Biochemist: The target is a cupin domain-containing protein from Caulobacteraceae: MTMIALKAGVAVPELTAWGSPETMGGATLEGDVQISGRTLLGTGRSRQSAGWYAATKGRFRLVYPFQEYATLIEGSLSLTDEATGETVWFEPGDSWIIPKGTPMIWEIHDERAVKHFMVSFDDL

The starting nanobody, numbered sequentially along its chain, is: EVQLVESGGGLVEAGGSLRLSCVASGLNFEVHNMAWFRQVPGQEREFVSHIDADDGDTYYADSVKGRFTISRDNAKNAMYLQMNELKPDDTAVYYCAAPQIPQLAGEYPEDYGFWGQGTQVTVSS

A model of the two together, with the target as the first chain:
């Protein structure tokens, strides 16, 4: 296994259809959100995963089942932390850290939002 | 809507065999890792086995290794668990599970977002 570079400005690769927010235990609130992705690192025994993720225009709720560090690559996204009521807007190049257990609302304002992610199911 | 439906449970004498099936719908089975868990009443769900979609790699809990074999049939959207040399300690409700991230399958129940209703396996001594 060698370094995998995730460079700014690189075209989004072909992504595999993963389904809807319900595929990750979430709930669609508005629109017809379609999720796709590509795992770059992480095995069936791994408690961590890294890769590409895209979600199309809409809103959904997810109580995060893992810790996440992610960077927005494409699109306009706002995230609401339902525990605090805070909403933050993100543009390509912006990153977030979401602790496991956080009740989040995703809102995708453009045709899609694309992120690089790293997640872990382990407690930190 | 993702649905996982187990079948094949039953009563069997110690030393016997059973084959469990799980039929999946509402997900892209060909790219989706799958797992079996089991639960004894009053205890947490215990990892049994998983199978990767992309290369067919398998992993087993130490307690079942060498006796159980996981397999999949993408044409039928089905996963199987062949259980041989069954022991009374194998008595449990067996669950089919699928992860939130299709290509990830960990060893903890919290790693999984989709579950079947379970099928009872009872091994008499």

Structural biologist: All the structures and binding effects we discuss are computed predictions, not measurements.

Biochemist: What does Y59F, in the binder's CDR2, do?

Structural biologist: It is predicted to be harmless, with no gain. It removes a hydroxyl, but neither version has a reliable placement on the target, so there are no contacts to compare. The starting design remains the parent, the one we build on.

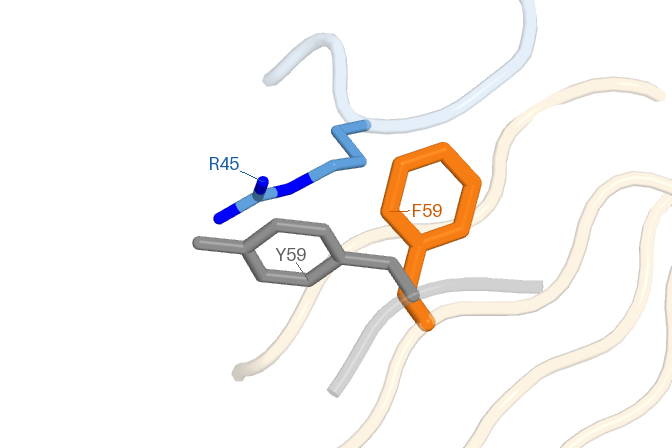
Binder replacement Y59F near target R45, with the old side chain gray, the new one orange and target residues blue. Dashes in these pictures mark polar contacts in a single prediction; a bond that most other predictions lack is treated as absent in the text.

Biochemist: And D111Y, in CDR3?

Structural biologist: Predicted binding stays about the same. Trading a negative charge for an aromatic ring leaves the binding mode unresolved, and the parent stands.

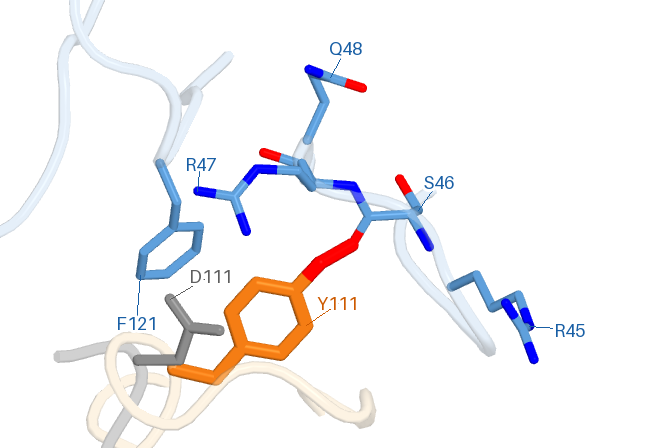
Binder replacement D111Y with target R45, S46, R47, Q48 and F121.

Biochemist: What about V31T, in CDR1?

Structural biologist: That is predicted to be harmful and is dropped. Threonine resembles valine in shape but is more polar; with neither design settled on the target, the cause is unclear.

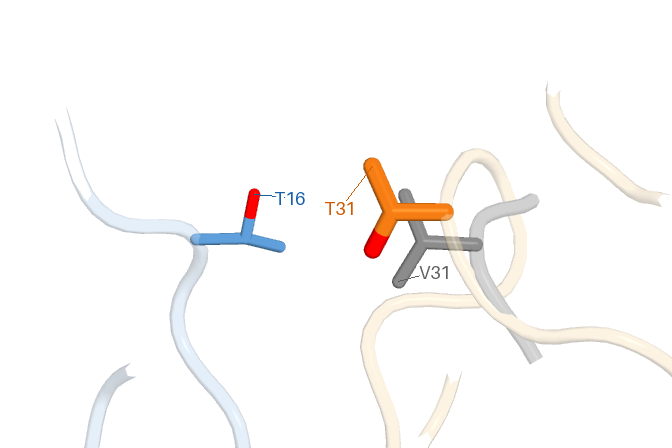
Binder replacement V31T beside target T16.

Biochemist: How do E110D and D111Q fare together in CDR3?

Structural biologist: They are predicted to strengthen binding, and this candidate becomes the parent. A defined complex now emerges. Binder D110 forms salt bridges with target R47 and K100, while binder Q111 hydrogen-bonds to the target's S46 backbone and rests against its F121. A short acid beside a neutral amide plausibly suits this partly basic, partly aromatic patch, though this candidate cannot separate their effects.

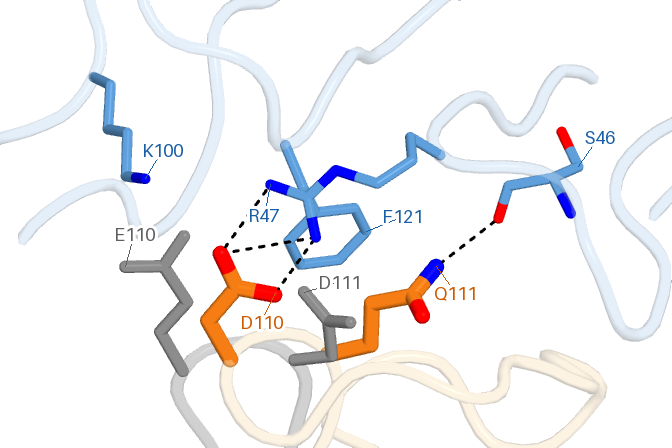
Binder replacements E110D and D111Q with target S46, R47, K100 and F121.

Biochemist: What happens with P102F and A105D, also in CDR3?

Structural biologist: The modelled interaction gets weaker, so neither is kept. In the parent, P102 nestles against target W18 and M24, and A105 makes a backbone-to-backbone hydrogen bond with target G44. The candidate has no dependable placement. Losing proline's rigidity, adding bulk or introducing a charge could each be responsible.

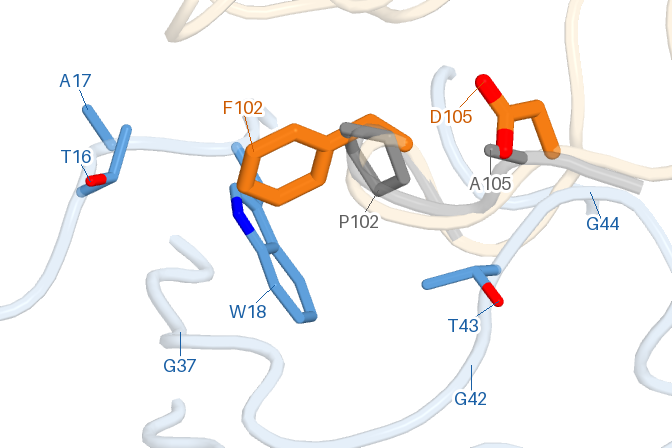
Binder replacements P102F and A105D, laid onto the parent's pose, near target residues including W18 and G44.

Biochemist: And Y108F, further along that loop?

Structural biologist: It is predicted to be harmless, and the parent is unchanged. Either ring lies against target R47, suggesting that this contact does not need the hydroxyl.

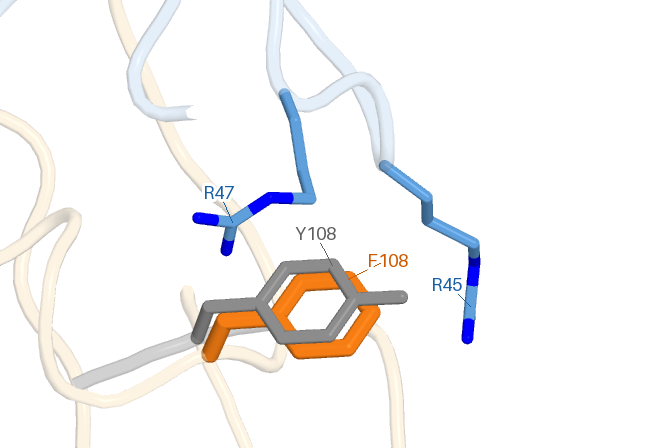
Binder replacement Y108F with target R45 and R47.

Biochemist: What does G26N do in CDR1?

Structural biologist: The modelled interaction holds steady. Glycine and asparagine both just graze target T23, so the added amide seems to find no partner. Glycine stays.

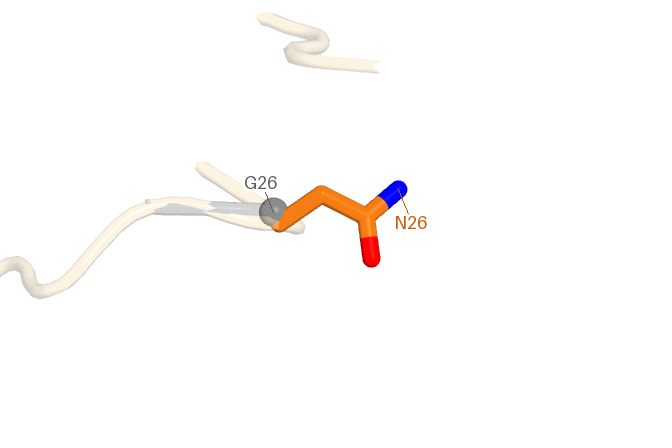
Binder replacement G26N, with no target residue close enough to draw.

Biochemist: What about P102G with L104I, in CDR3?

Structural biologist: The pair is predicted to diminish binding sharply and is discarded. The parent's P102 meets target W18 and M24, and its L104 meets target F121, whereas the candidate cannot be placed with confidence. Glycine removes a ring and loosens the backbone, while isoleucine branches closer to the main chain. Either might disturb this hydrophobic fit.

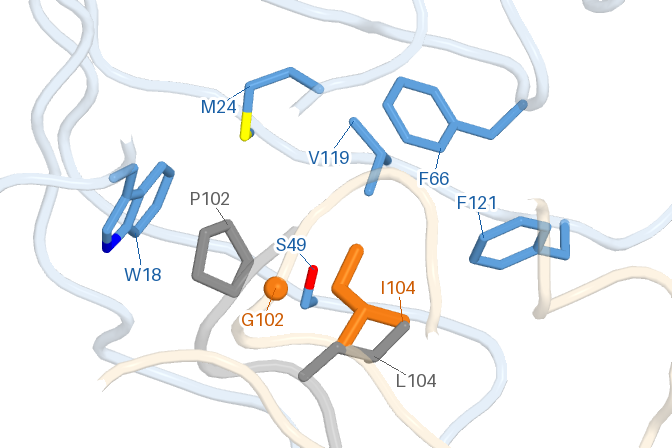
Binder replacements P102G and L104I near target residues including W18, M24 and F121.

Biochemist: And I101V with D110E, in the same loop?

Structural biologist: Together they are predicted to weaken binding, so the parent stays. Its I101 contacts target F66, and its D110 pairs with target R47 and K100; the candidate's binding mode is uncertain. Valine shortens a hydrophobic side chain and glutamate lengthens an acidic one. Reach may matter at either site, but neither replacement can be blamed alone.

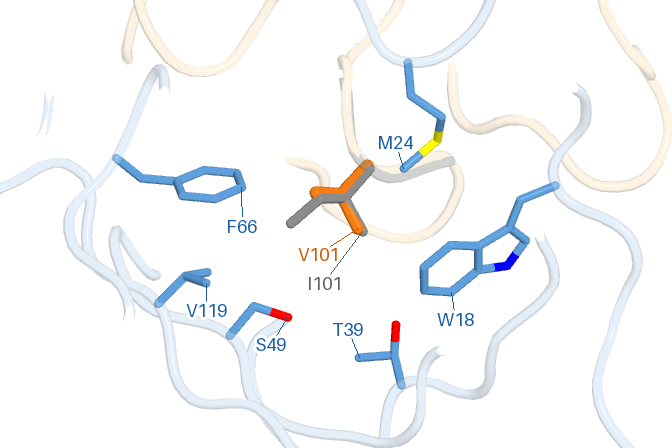
Binder replacement I101V near target residues including W18, M24, F66 and V119.

Biochemist: How does H32R fare in CDR1?

Structural biologist: It is predicted to boost binding greatly, and it joins the parent. Histidine only brushes target T23, whereas arginine hydrogen-bonds to that residue's backbone. T23 lies in a helix, and the longer side chain, rich in hydrogen-bond donors, probably reaches a carbonyl that histidine cannot.

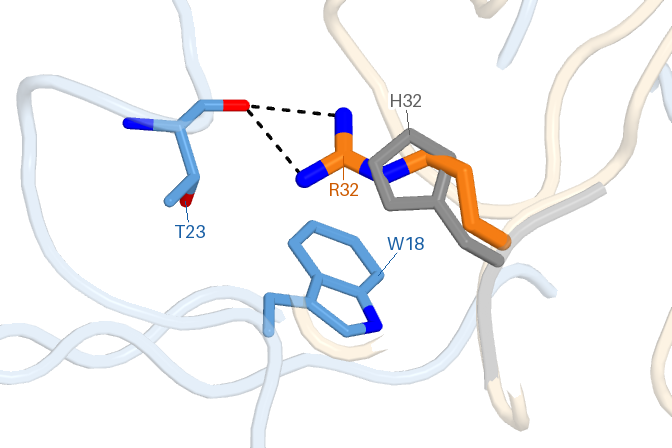
Binder replacement H32R with target W18 and T23.

Biochemist: What about D52T, in CDR2?

Structural biologist: It is predicted to be harmless but is not adopted. Neither residue keeps a consistent contact with the target. Elsewhere, binder I101 loses its contact with target W18, at no evident cost.

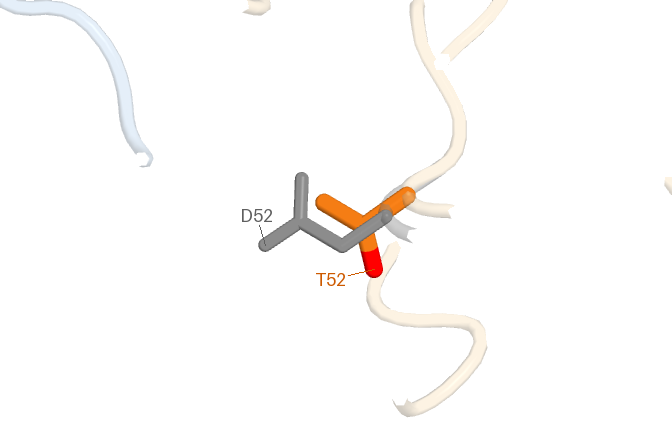
Binder replacement D52T, with no target residue near enough to show.

Biochemist: What if Q111D restores the original aspartate in CDR3?

Structural biologist: That is predicted to be harmful, so glutamine stays. Aspartate lies against target R47 and forms a salt bridge with it, but gives up glutamine's hydrogen bond to the target's S46 backbone and its contact with target F121. New contacts elsewhere, with target G44, R45 and S46, do not compensate. Glutamine's combination of hydrogen bonding and packing seems worth more here than another charge pair.

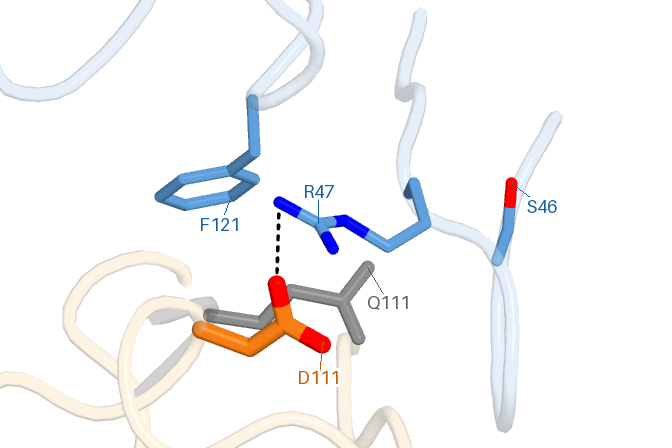
Binder replacement Q111D with target S46, R47 and F121.

Biochemist: And Q100T, early in CDR3?

Structural biologist: Predicted binding is essentially unchanged. Glutamine skims target T23, M24 and P65, while threonine sits more snugly against M24, and binder I101 gains contact with target F121. The closer packing brings no clear advantage, so the parent stands.

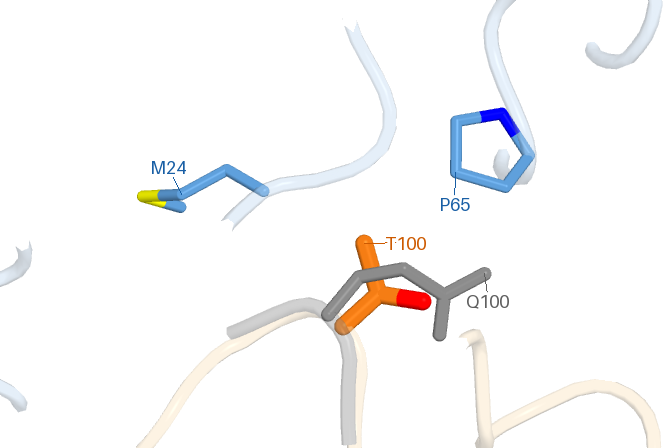
Binder replacement Q100T with target M24 and P65.

Biochemist: What does Y59D do in CDR2?

Structural biologist: The modelled interaction is about as strong as before, and tyrosine is retained. Its contact with target R45 gives way to a salt bridge with the same residue. Arginine can partner either a ring or a carboxylate, so this may be an even trade.

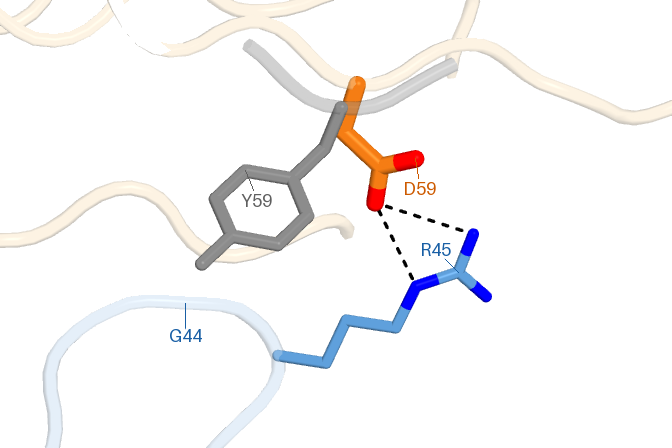
Binder replacement Y59D with target G44 and R45.

Biochemist: How about L104Y, in CDR3?

Structural biologist: It is predicted to weaken binding and is set aside. Leucine presses against target F121, but tyrosine loses that contact and only skirts the target loop at G42, T43, G44 and S46. The larger, rigid ring probably cannot fit where leucine does.

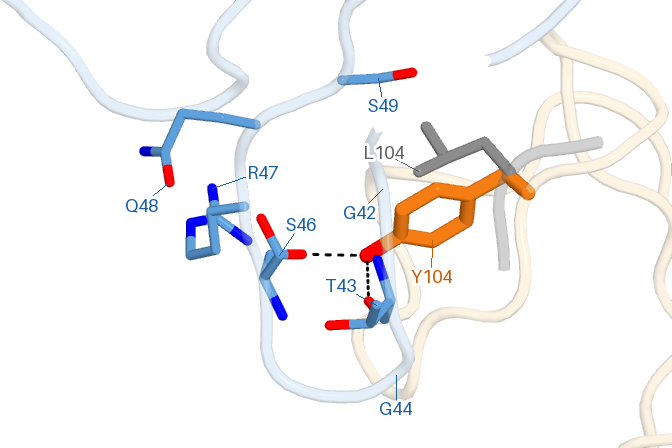
Binder replacement L104Y near target residues including G42, T43, G44 and S46.

Biochemist: And L104M?

Structural biologist: That is predicted to be harmless. Methionine preserves the contact with target F121 and also reaches target R47, Q48 and S49. A flexible hydrophobic chain apparently fits, but the extra contacts offer no clear gain, so leucine stays.

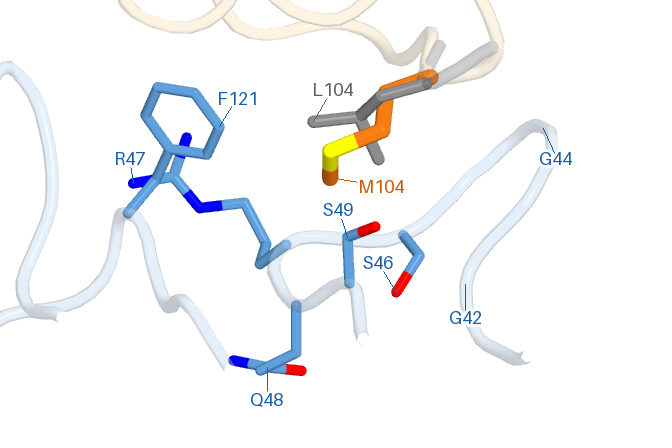
Binder replacement L104M near target residues including R47, Q48, S49 and F121.

Biochemist: What happens next door, with A105G?

Structural biologist: The modelled interaction gets stronger, and this candidate becomes the parent. The contacts do not readily explain why. Alanine's backbone hydrogen-bonds to the backbones of target G44 and R45, while glycine hardly meets G44. Binder I101 also loses contact with target W18, and binder Q103 loses its packing and backbone hydrogen bond at target T39. In exchange, binder Q100, I101 and L104 gain contacts with target G25, F121 and S49, respectively. Glycine's flexibility may let the loop settle differently.

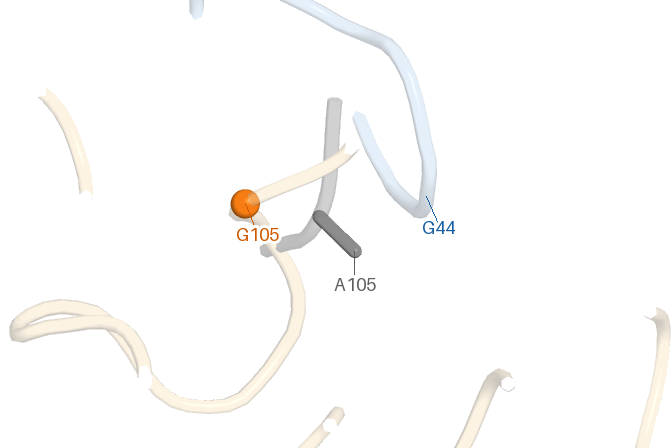
Binder replacement A105G beside target G44.

Biochemist: What about Y108N, in CDR3?

Structural biologist: It is predicted to diminish binding and is not kept. In this parent, tyrosine lies against target R45 and R47 and hydrogen-bonds to the R45 backbone. Asparagine keeps only the R47 contact, although binder G105 gains a backbone hydrogen bond with target G44. Since phenylalanine is tolerated in an earlier parent, the ring's broad surface may be what matters.

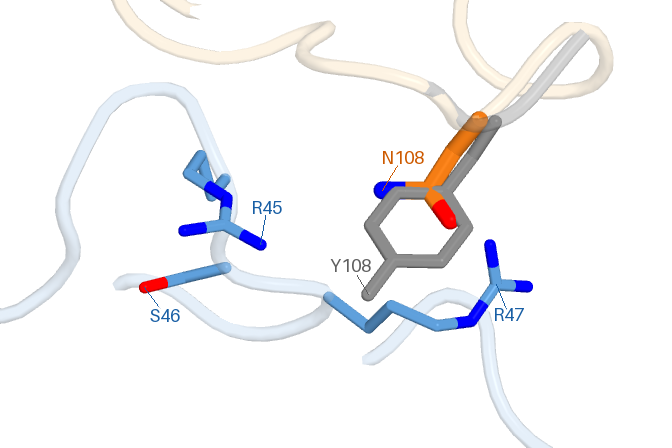
Binder replacement Y108N with target R45, S46 and R47.

Biochemist: Which design comes out best overall?

Structural biologist: The one carrying H32R, A105G, E110D and D111Q. It is predicted to bind far better than the start, with a confidently modelled interface. Its sequence is: EVQLVESGGGLVEAGGSLRLSCVASGLNFEVRNMAWFRQVPGQEREFVSHIDADDGDTYYADSVKGRFTISRDNAKNAMYLQMNELKPDDTAVYYCAAPQIPQLGGEYPDQYGFWGQGTQVTVSS

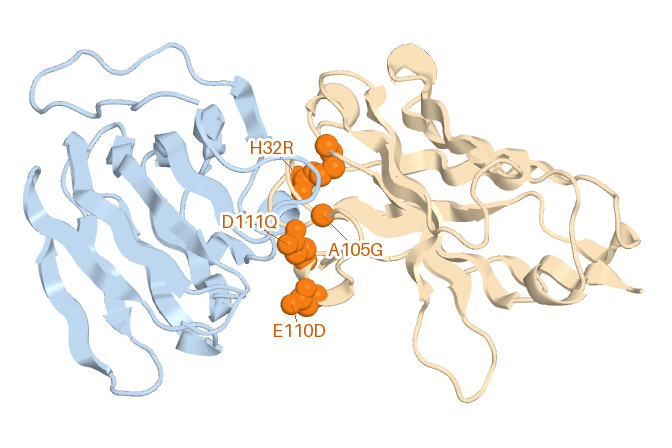
The whole final complex, with the target pale blue, the binder pale orange and side chains that differ from the start as orange spheres.

Biochemist: So what does this target want from a binder?

Structural biologist: The predictions favor a CDR3 with a hydrophobic center: I101 against target F66 and F121, P102 against target W18 and M24, and leucine or methionine at 104 against target F121, followed by glycine at 105.

Along the target's basic loop, they favor an aromatic residue at binder 108 against target R45 and R47, aspartate at 110 pairing with target R47, and glutamine at 111 reaching the target's S46 backbone and F121. Binder G106 and E107 also engage target G44 and R45, though neither is varied. In CDR1, arginine is favored at 32 for its bond to the target's T23 backbone, while binder positions 26, 52, 59 and 100 tolerate the replacements tried.

The predictions argue against tyrosine at binder 104, asparagine at 108, aspartate at 111 and, in the starting background, threonine at 31. Replacing binder I101 or P102 also looks risky, although that evidence comes only from paired replacements.